# A minibinder against a Burkholderiales BON domain protein

The target, a BON domain-containing protein from Burkholderiales: MKHAAPVLALLCAVAAPHAASAQDAAAPLKQNWFDDPFFRVSAGLPGCPEPEGPFYTAEERRIQIHSRLERGTSCWLAGKCSDSNAYRYDKPLAPKVRAALEAVPGLRRGSVWVMVQRRWVYLQGCVPSPALARQLERAARALPDVEAVVPDLMVGARGKPPYPVAGR

The starting binder: SDELVWEEELEGIKAKFYKSGILVIRFEDKADKDELAKDLAFFKSLPNVTITEEQKGDFYYIKIIKRQ

Co-folded model of the target and the binder:
Amino acid sequence: MKHAAPVLALLCAVAAPHAASAQDAAAPLKQNWFDDPFFRVSAGLPGCPEPEGPFYTAEERRIQIHSRLERGTSCWLAGKCSDSNAYRYDKPLAPKVRAALEAVPGLRRGSVWVMVQRRWVYLQGCVPSPALARQLERAARALPDVEAVVPDLMVGARGKPPYPVAGR
Amino acid sequence: SDELVWEEELEGIKAKFYKSGILVIRFEDKADKDELAKDLAFFKSLPNVTITEEQKGDFYYIKIIKRQ
């Protein structure tokens, strides 16, 4: 006579859709795996959404390695860099970018973050006026080691930001 | 002997850059074949490089030399 124990074990295994529920409860963590510079330079506009920054899941990291392998060589291949990995310039560049932005009058009236990847400077956040956005872009672009500036700045702190937002 | 400037290794990919201006990339066998094919196509499309390729056991090597 087969007893209910196999059925209970099956129900426990089915009730241990804990495998599926555990997966739902354990969302993948994002980390700055590559240690790309990402920092806030001002906090003057309350409610400005924080950018996602260079944070990836382990699966996204795997894809990012290939993209970085390719994109990192472009400066060297163009004859603009002696190092074949442009991402290696970012850590020494980051404090220079910070200093250049901090010299811009009115920076503290915005809420601005900076990301640096392969000598590209991403300006993200909120500013009180388009004039401040232009001043920040000019200041970053003037640095000799900066190849490009991406000004993803929103005027005001309301509306849809032009950058990916943390926690979404 | 050629002096190593840097090396980095992550996720089955090792890259070495030498003072002579040679970049060597090693892929593990069983690496993501689709991504490897994209990387290889990218490097082969470049106009000012010499590329050599070599399979050694479980590893696939690309050697990239920038032409003047």

The site is largely helical. It runs from the target's R61 and R62, past I65, H66, L69 and E70, to T73, W76 and L77, with D83, S84, N85 and R88 just beyond. The binder covers it with a sheet and one helix. All structures and changes in binding described here are computed, not measured in the lab. Each step is compared with the template, meaning the best design up to that point.

## The first strand and the helix facing H66

Step 1, W6Y/E35Q, is predicted to be tolerated, with no real gain. On the binder's first strand, W6 hydrogen-bonds to the target's D83 and lies against N85 and R88. Tyrosine stays in contact with all three and makes its hydrogen bond to S84 instead, so another polar aromatic appears able to serve here. On the binder's helix, Q35 rests against the target's H66 as E35 does. The template is unchanged.

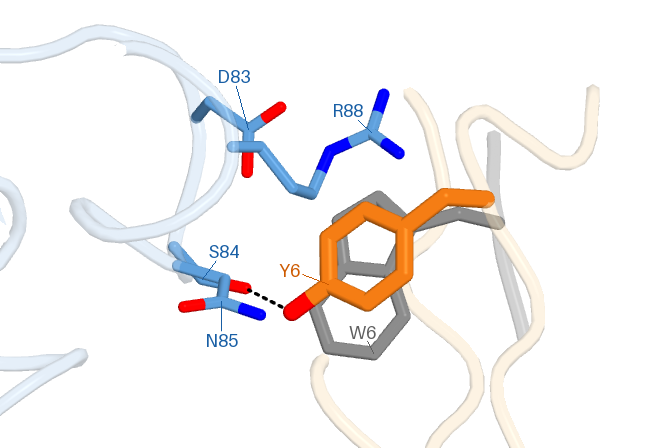
W6Y beside target D83, S84, N85 and R88, with the old side chain gray, the new one orange and target residues blue. In every panel, a dashed line is a polar contact in that particular model; only those that persist from model to model count as bonds in the text.

Step 2 tries E35Q alone, and predicted binding stays about the same. Glutamine has glutamate's reach without its charge and keeps the contact with H66, which suggests that the charge matters little. The mutation is not adopted at this step.

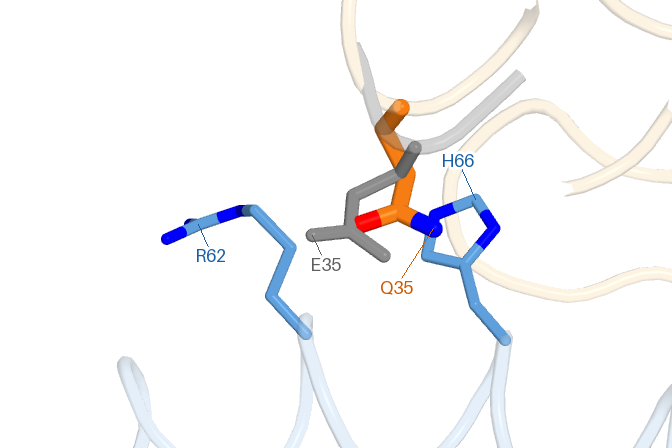
E35Q with target R62 and H66.

With D32S/E35D in step 3, the modelled interaction gets weaker. The binder's D32 forms a salt bridge with the target's R62, which the short, neutral serine only grazes. D35 still reaches H66, but the binder's I13 loses contact with that histidine. The missing salt bridge is a plausible cause, though the two mutations are not separated. Both are dropped.

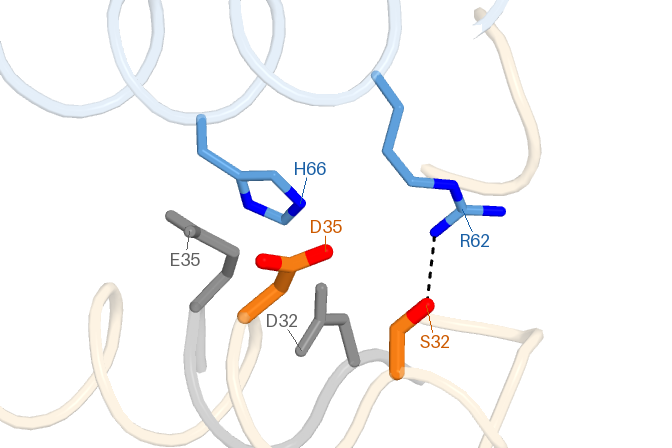
D32S/E35D with target R62 and H66.

## The middle strands and the surface around W76

Step 4, F17Y/D39L, is predicted to be severely damaging, and the binder can no longer be placed reliably. In the template, F17 on the second strand sits against the target's W76, D83 and S84, while D39 on the helix hydrogen-bonds to H66. Leucine would remove an acid from near the target's E70, but it cannot make that bond, and tyrosine's hydroxyl may crowd the site of F17. Either could be responsible, and neither is kept.

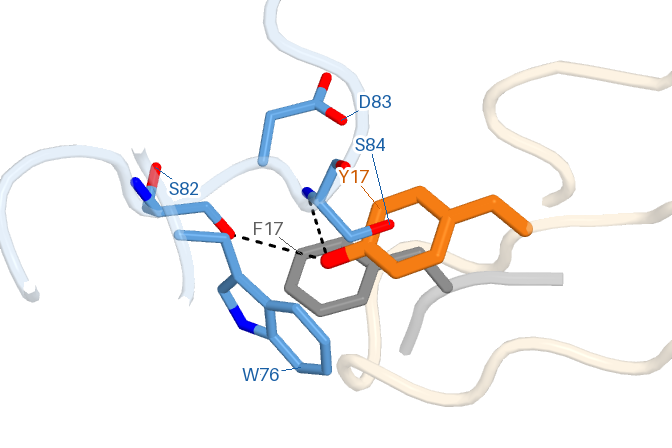
F17Y with target W76, S82, D83 and S84.

In step 5, K16T/E35Q makes predicted binding stronger and becomes the template. Position 16 on the second strand has no lasting target contact as either lysine or threonine, and Q35 stays against H66. The binder's E11 gains contact with the target's R62, while E8, F27 and F43 lose their hold on N85, L69 and T73, respectively. These shifts do not explain the gain. Since E35Q alone is neutral, K16T seems to contribute, alone or in combination, perhaps because threonine suits a strand.

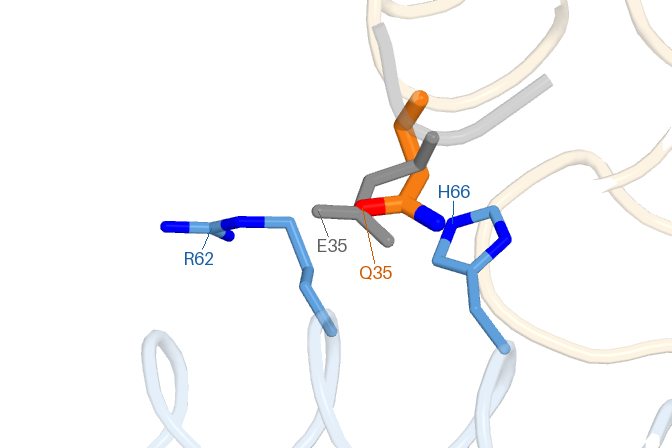
E35Q, from the K16T/E35Q pair, with target R62 and H66.

Step 6, L23Q/F43Y, weakens the modelled interaction sharply and leaves the binder's position uncertain. L23, on the third strand, gives the target's W76 a nonpolar surface to lie against, whereas F43 on the helix only brushes L69 and T73. Burying a polar amide against the indole may be costly, but the added hydroxyl at 43 cannot be ruled out. The pair is discarded.

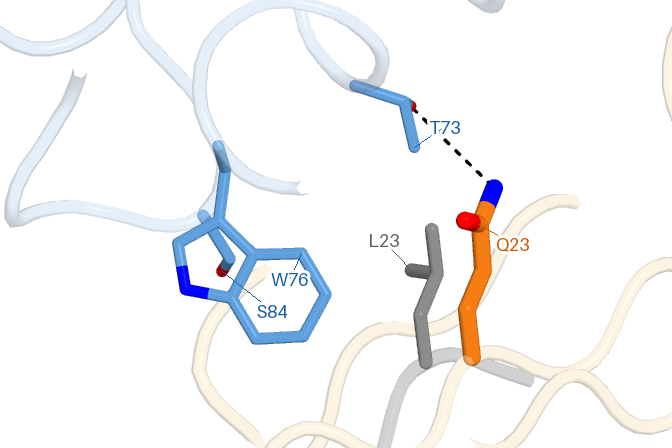
L23Q with target T73, W76 and S84.

L46Q, in step 7, is predicted to be highly advantageous and is carried forward. This binder residue lies in the loop after the helix and touches the target's L77 as either leucine or glutamine. The contacts change nearby, where the binder's F42 now meets L77 and F43 regains T73. The mutation may let the end of the helix settle more closely against the target, although the local contact alone does not account for so large an effect.

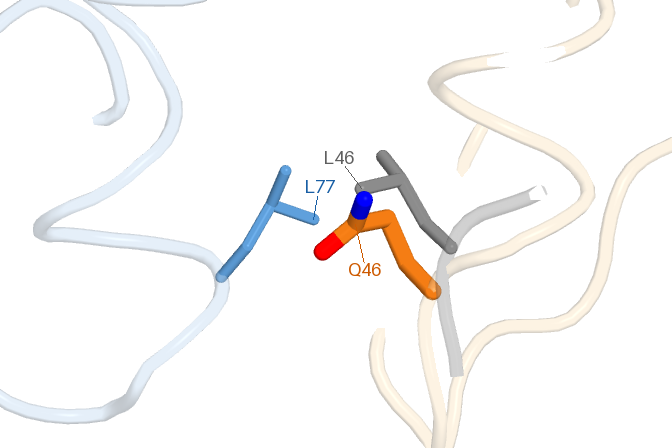
L46Q with target L77.

Step 8, F17I, is predicted to be very harmful, with no dependable binding arrangement left. This single mutation isolates the binder residue that spans the target's W76, D83 and S84. Isoleucine is also hydrophobic, but it is shorter and branches near the backbone, so the site probably needs the reach and flat face of the phenyl ring. F17 stays.

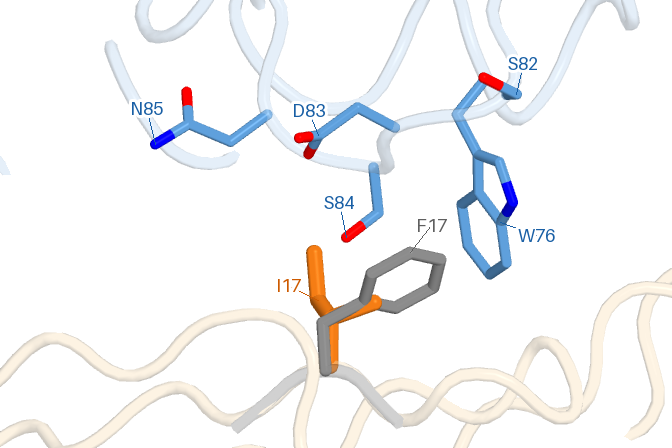
F17I, laid onto the earlier design's pose, with target W76 and S82 through N85.

## The two ends of the site and the H66 face

After W6Q/F43L in step 9, predicted binding is far weaker and the docking is unresolved. The binder's W6 bonds to the target's D83 and covers S84, N85 and R88, while F43 touches T73. Glutamine can donate a hydrogen bond but lacks the broad ring that tryptophan and tyrosine share. That is a reasonable explanation, though F43L also removes a ring and may share the blame. Neither mutation is retained.

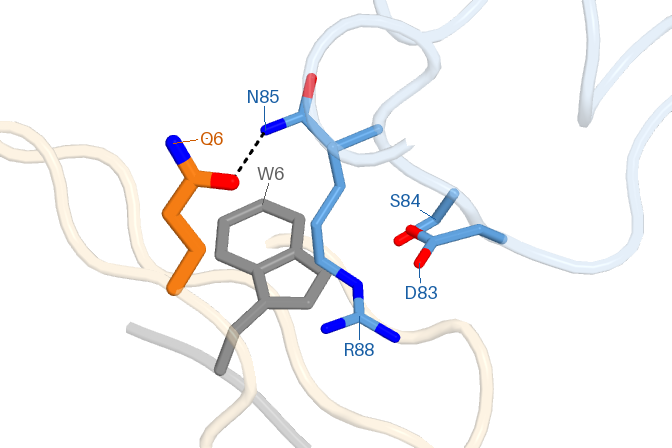
W6Q with target D83, S84, N85 and R88.

Step 10 introduces E11K, and the modelled interaction gets weaker. From the loop after the binder's first strand, E11 forms a salt bridge with the target's R61 and also contacts R62 and I65. Lysine keeps only I65. A positive charge beside two arginines is probably repelled where glutamate is attracted, and the template keeps E11.

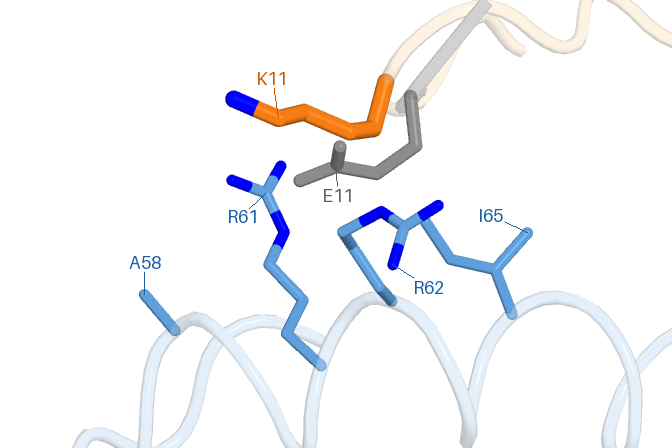
E11K with target A58, R61, R62 and I65.

I25V/Q35Y, in step 11, is predicted to do heavy damage, and no trustworthy complex emerges. The binder's I25, on the third strand, makes only glancing contact with the target's L69, and Q35 lies against H66. Tyrosine may be too bulky for a position that has held glutamate, glutamine and aspartate, or valine may leave a gap beneath the binder's helix. The step cannot distinguish these, and both mutations are set aside.

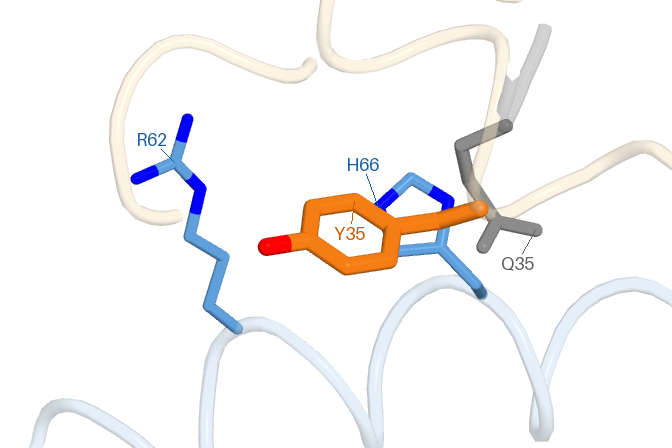
Q35Y with target R62 and H66.

## Around W76 and L77

Step 12, F17V/F43N, gives much weaker predicted binding, again without a credible placement. Valine is even smaller than isoleucine and is unlikely to cover the target's W76, D83 and S84 as F17 does. Asparagine also replaces the ring that touches T73, but step 8 suggests that losing F17 could be enough. The template stands.

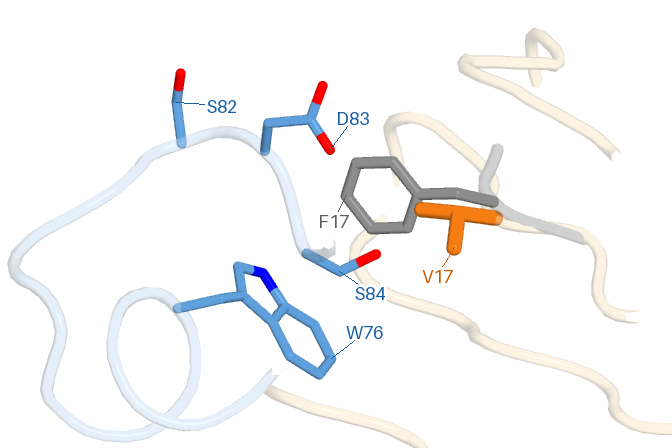
F17V, laid onto the earlier design's pose, with target W76, S82, D83 and S84.

In step 13, G21N/Q46I is predicted to be helpful, and the pair enters the template. At the start of the binder's third strand, G21 scarcely reaches the target's W76, whereas asparagine both rests against it and hydrogen-bonds to it. I46 has only a faint contact with L77, less than Q46 had. Elsewhere, the binder's D32 takes over from D39 in bonding to H66, I13 gains L69, and F42 loses E70. The added grip on W76 is an appealing explanation, but neither mutation is tested alone.

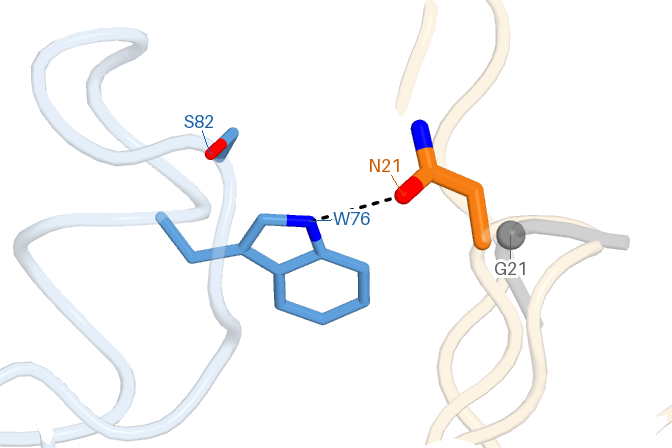
G21N with target W76 and S82, the old binder laid onto the new pose.

## The first strand, its flanking loops and the end of the helix

Step 14, E8D/E11T, is predicted to be strongly damaging and shifts the binder on the target. In the template, the binder's E8 forms a salt bridge with R88, and E11 forms them with R61 and R62. T11 touches R62 and I65 but has no charge to offer, and the shorter D8 pairs with R61 instead of R88. The binder's W6 also loses D83 and R88. The two glutamates may therefore help hold the sheet in register, and both remain.

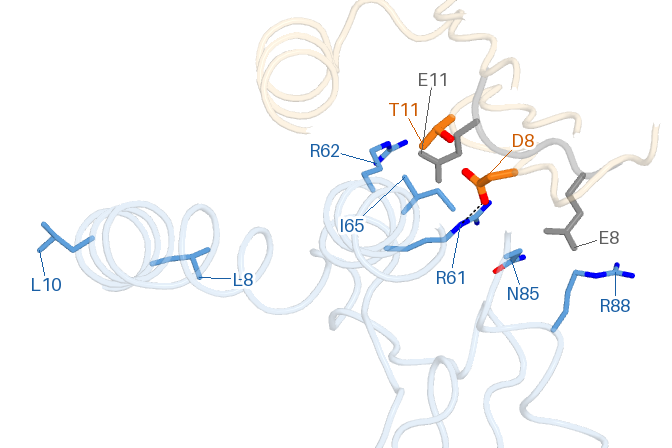
E8D/E11T with target residues including R61, R62, I65, N85 and R88.

V5L, in step 15, is predicted to be harmless but no better. Neither side chain at this first-strand position keeps a contact with the target, which fits the neutral result. A new hydrogen bond from the binder's E8 to the target's N85 brings no clear benefit, and V5 is kept.

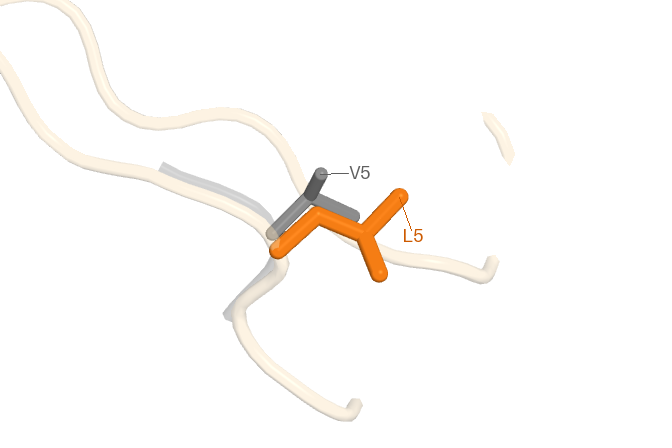
V5L, with no target residue close enough to be drawn.

Step 16, E3R/F43D, leaves the modelled interaction essentially unchanged. Position 3, in the binder's opening loop, makes no lasting target contact before or after. F43 lies against the target's S74, L77 and A78, and aspartate retains only L77, while the binder's I46 and K66 gain contact with that leucine and may compensate. A ring at 43 thus seems dispensable in this template, a caution against blaming that position for steps 6, 9 and 12. The pair is not adopted.

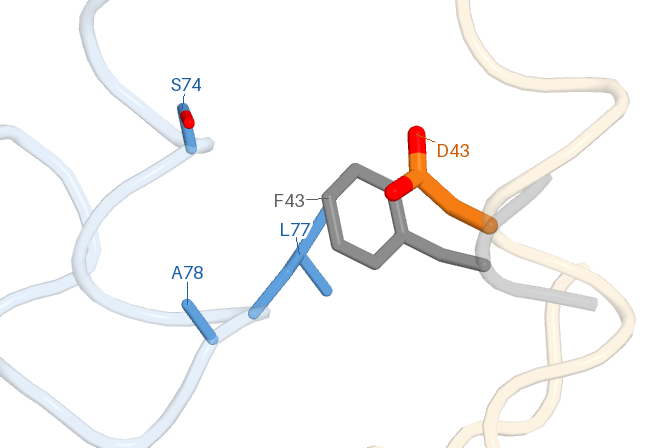
F43D with target S74, L77 and A78.

## The design and the site as a whole

The best design comes from step 13 and differs from the start by K16T/G21N/E35Q/L46I. Its predicted binding is far stronger than the starting binder's, and its interface is modelled with confidence.

Its sequence: SDELVWEEELEGIKATFYKSNILVIRFEDKADKDQLAKDLAFFKSIPNVTITEEQKGDFYYIKIIKRQ

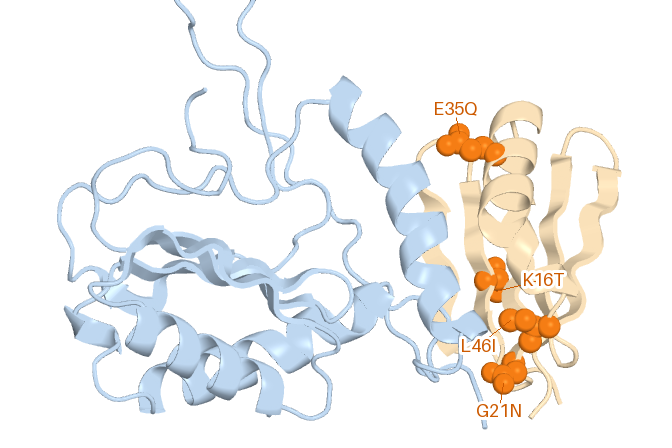
The final complex, with the target pale blue, the binder pale orange and the side chains that differ from the start as orange spheres.

The predictions favor a binder that surrounds the target's W76. Phenylalanine at binder position 17 has the clearest support, joined by nonpolar L23 and I64, with N21 and K66 supplying hydrogen bonds. Next to this patch, they favor a polar aromatic at position 6, tryptophan or possibly tyrosine, across the target's D83 to R88.

The target's arginines are best met by acids in these models: E11 for R61 and R62, D32 for R62, and E8 for R88. Its H66 pairs with D32 and Q35, while the binder's L10, I13, L36, L40 and V49 give nonpolar cover to I65, L69 and L77. Position 43 appears permissive. Position 46 does better as glutamine than as leucine, and holds isoleucine alongside N21 in the best design.

The predictions argue most directly against a smaller aliphatic residue at 17 or a positive charge at 11. On the less certain evidence of paired mutations, they also disfavor losing the ring at 6, shortening E8, removing the acid at 32 or 39, making 23 polar, trimming I25 or placing a bulky ring at 35.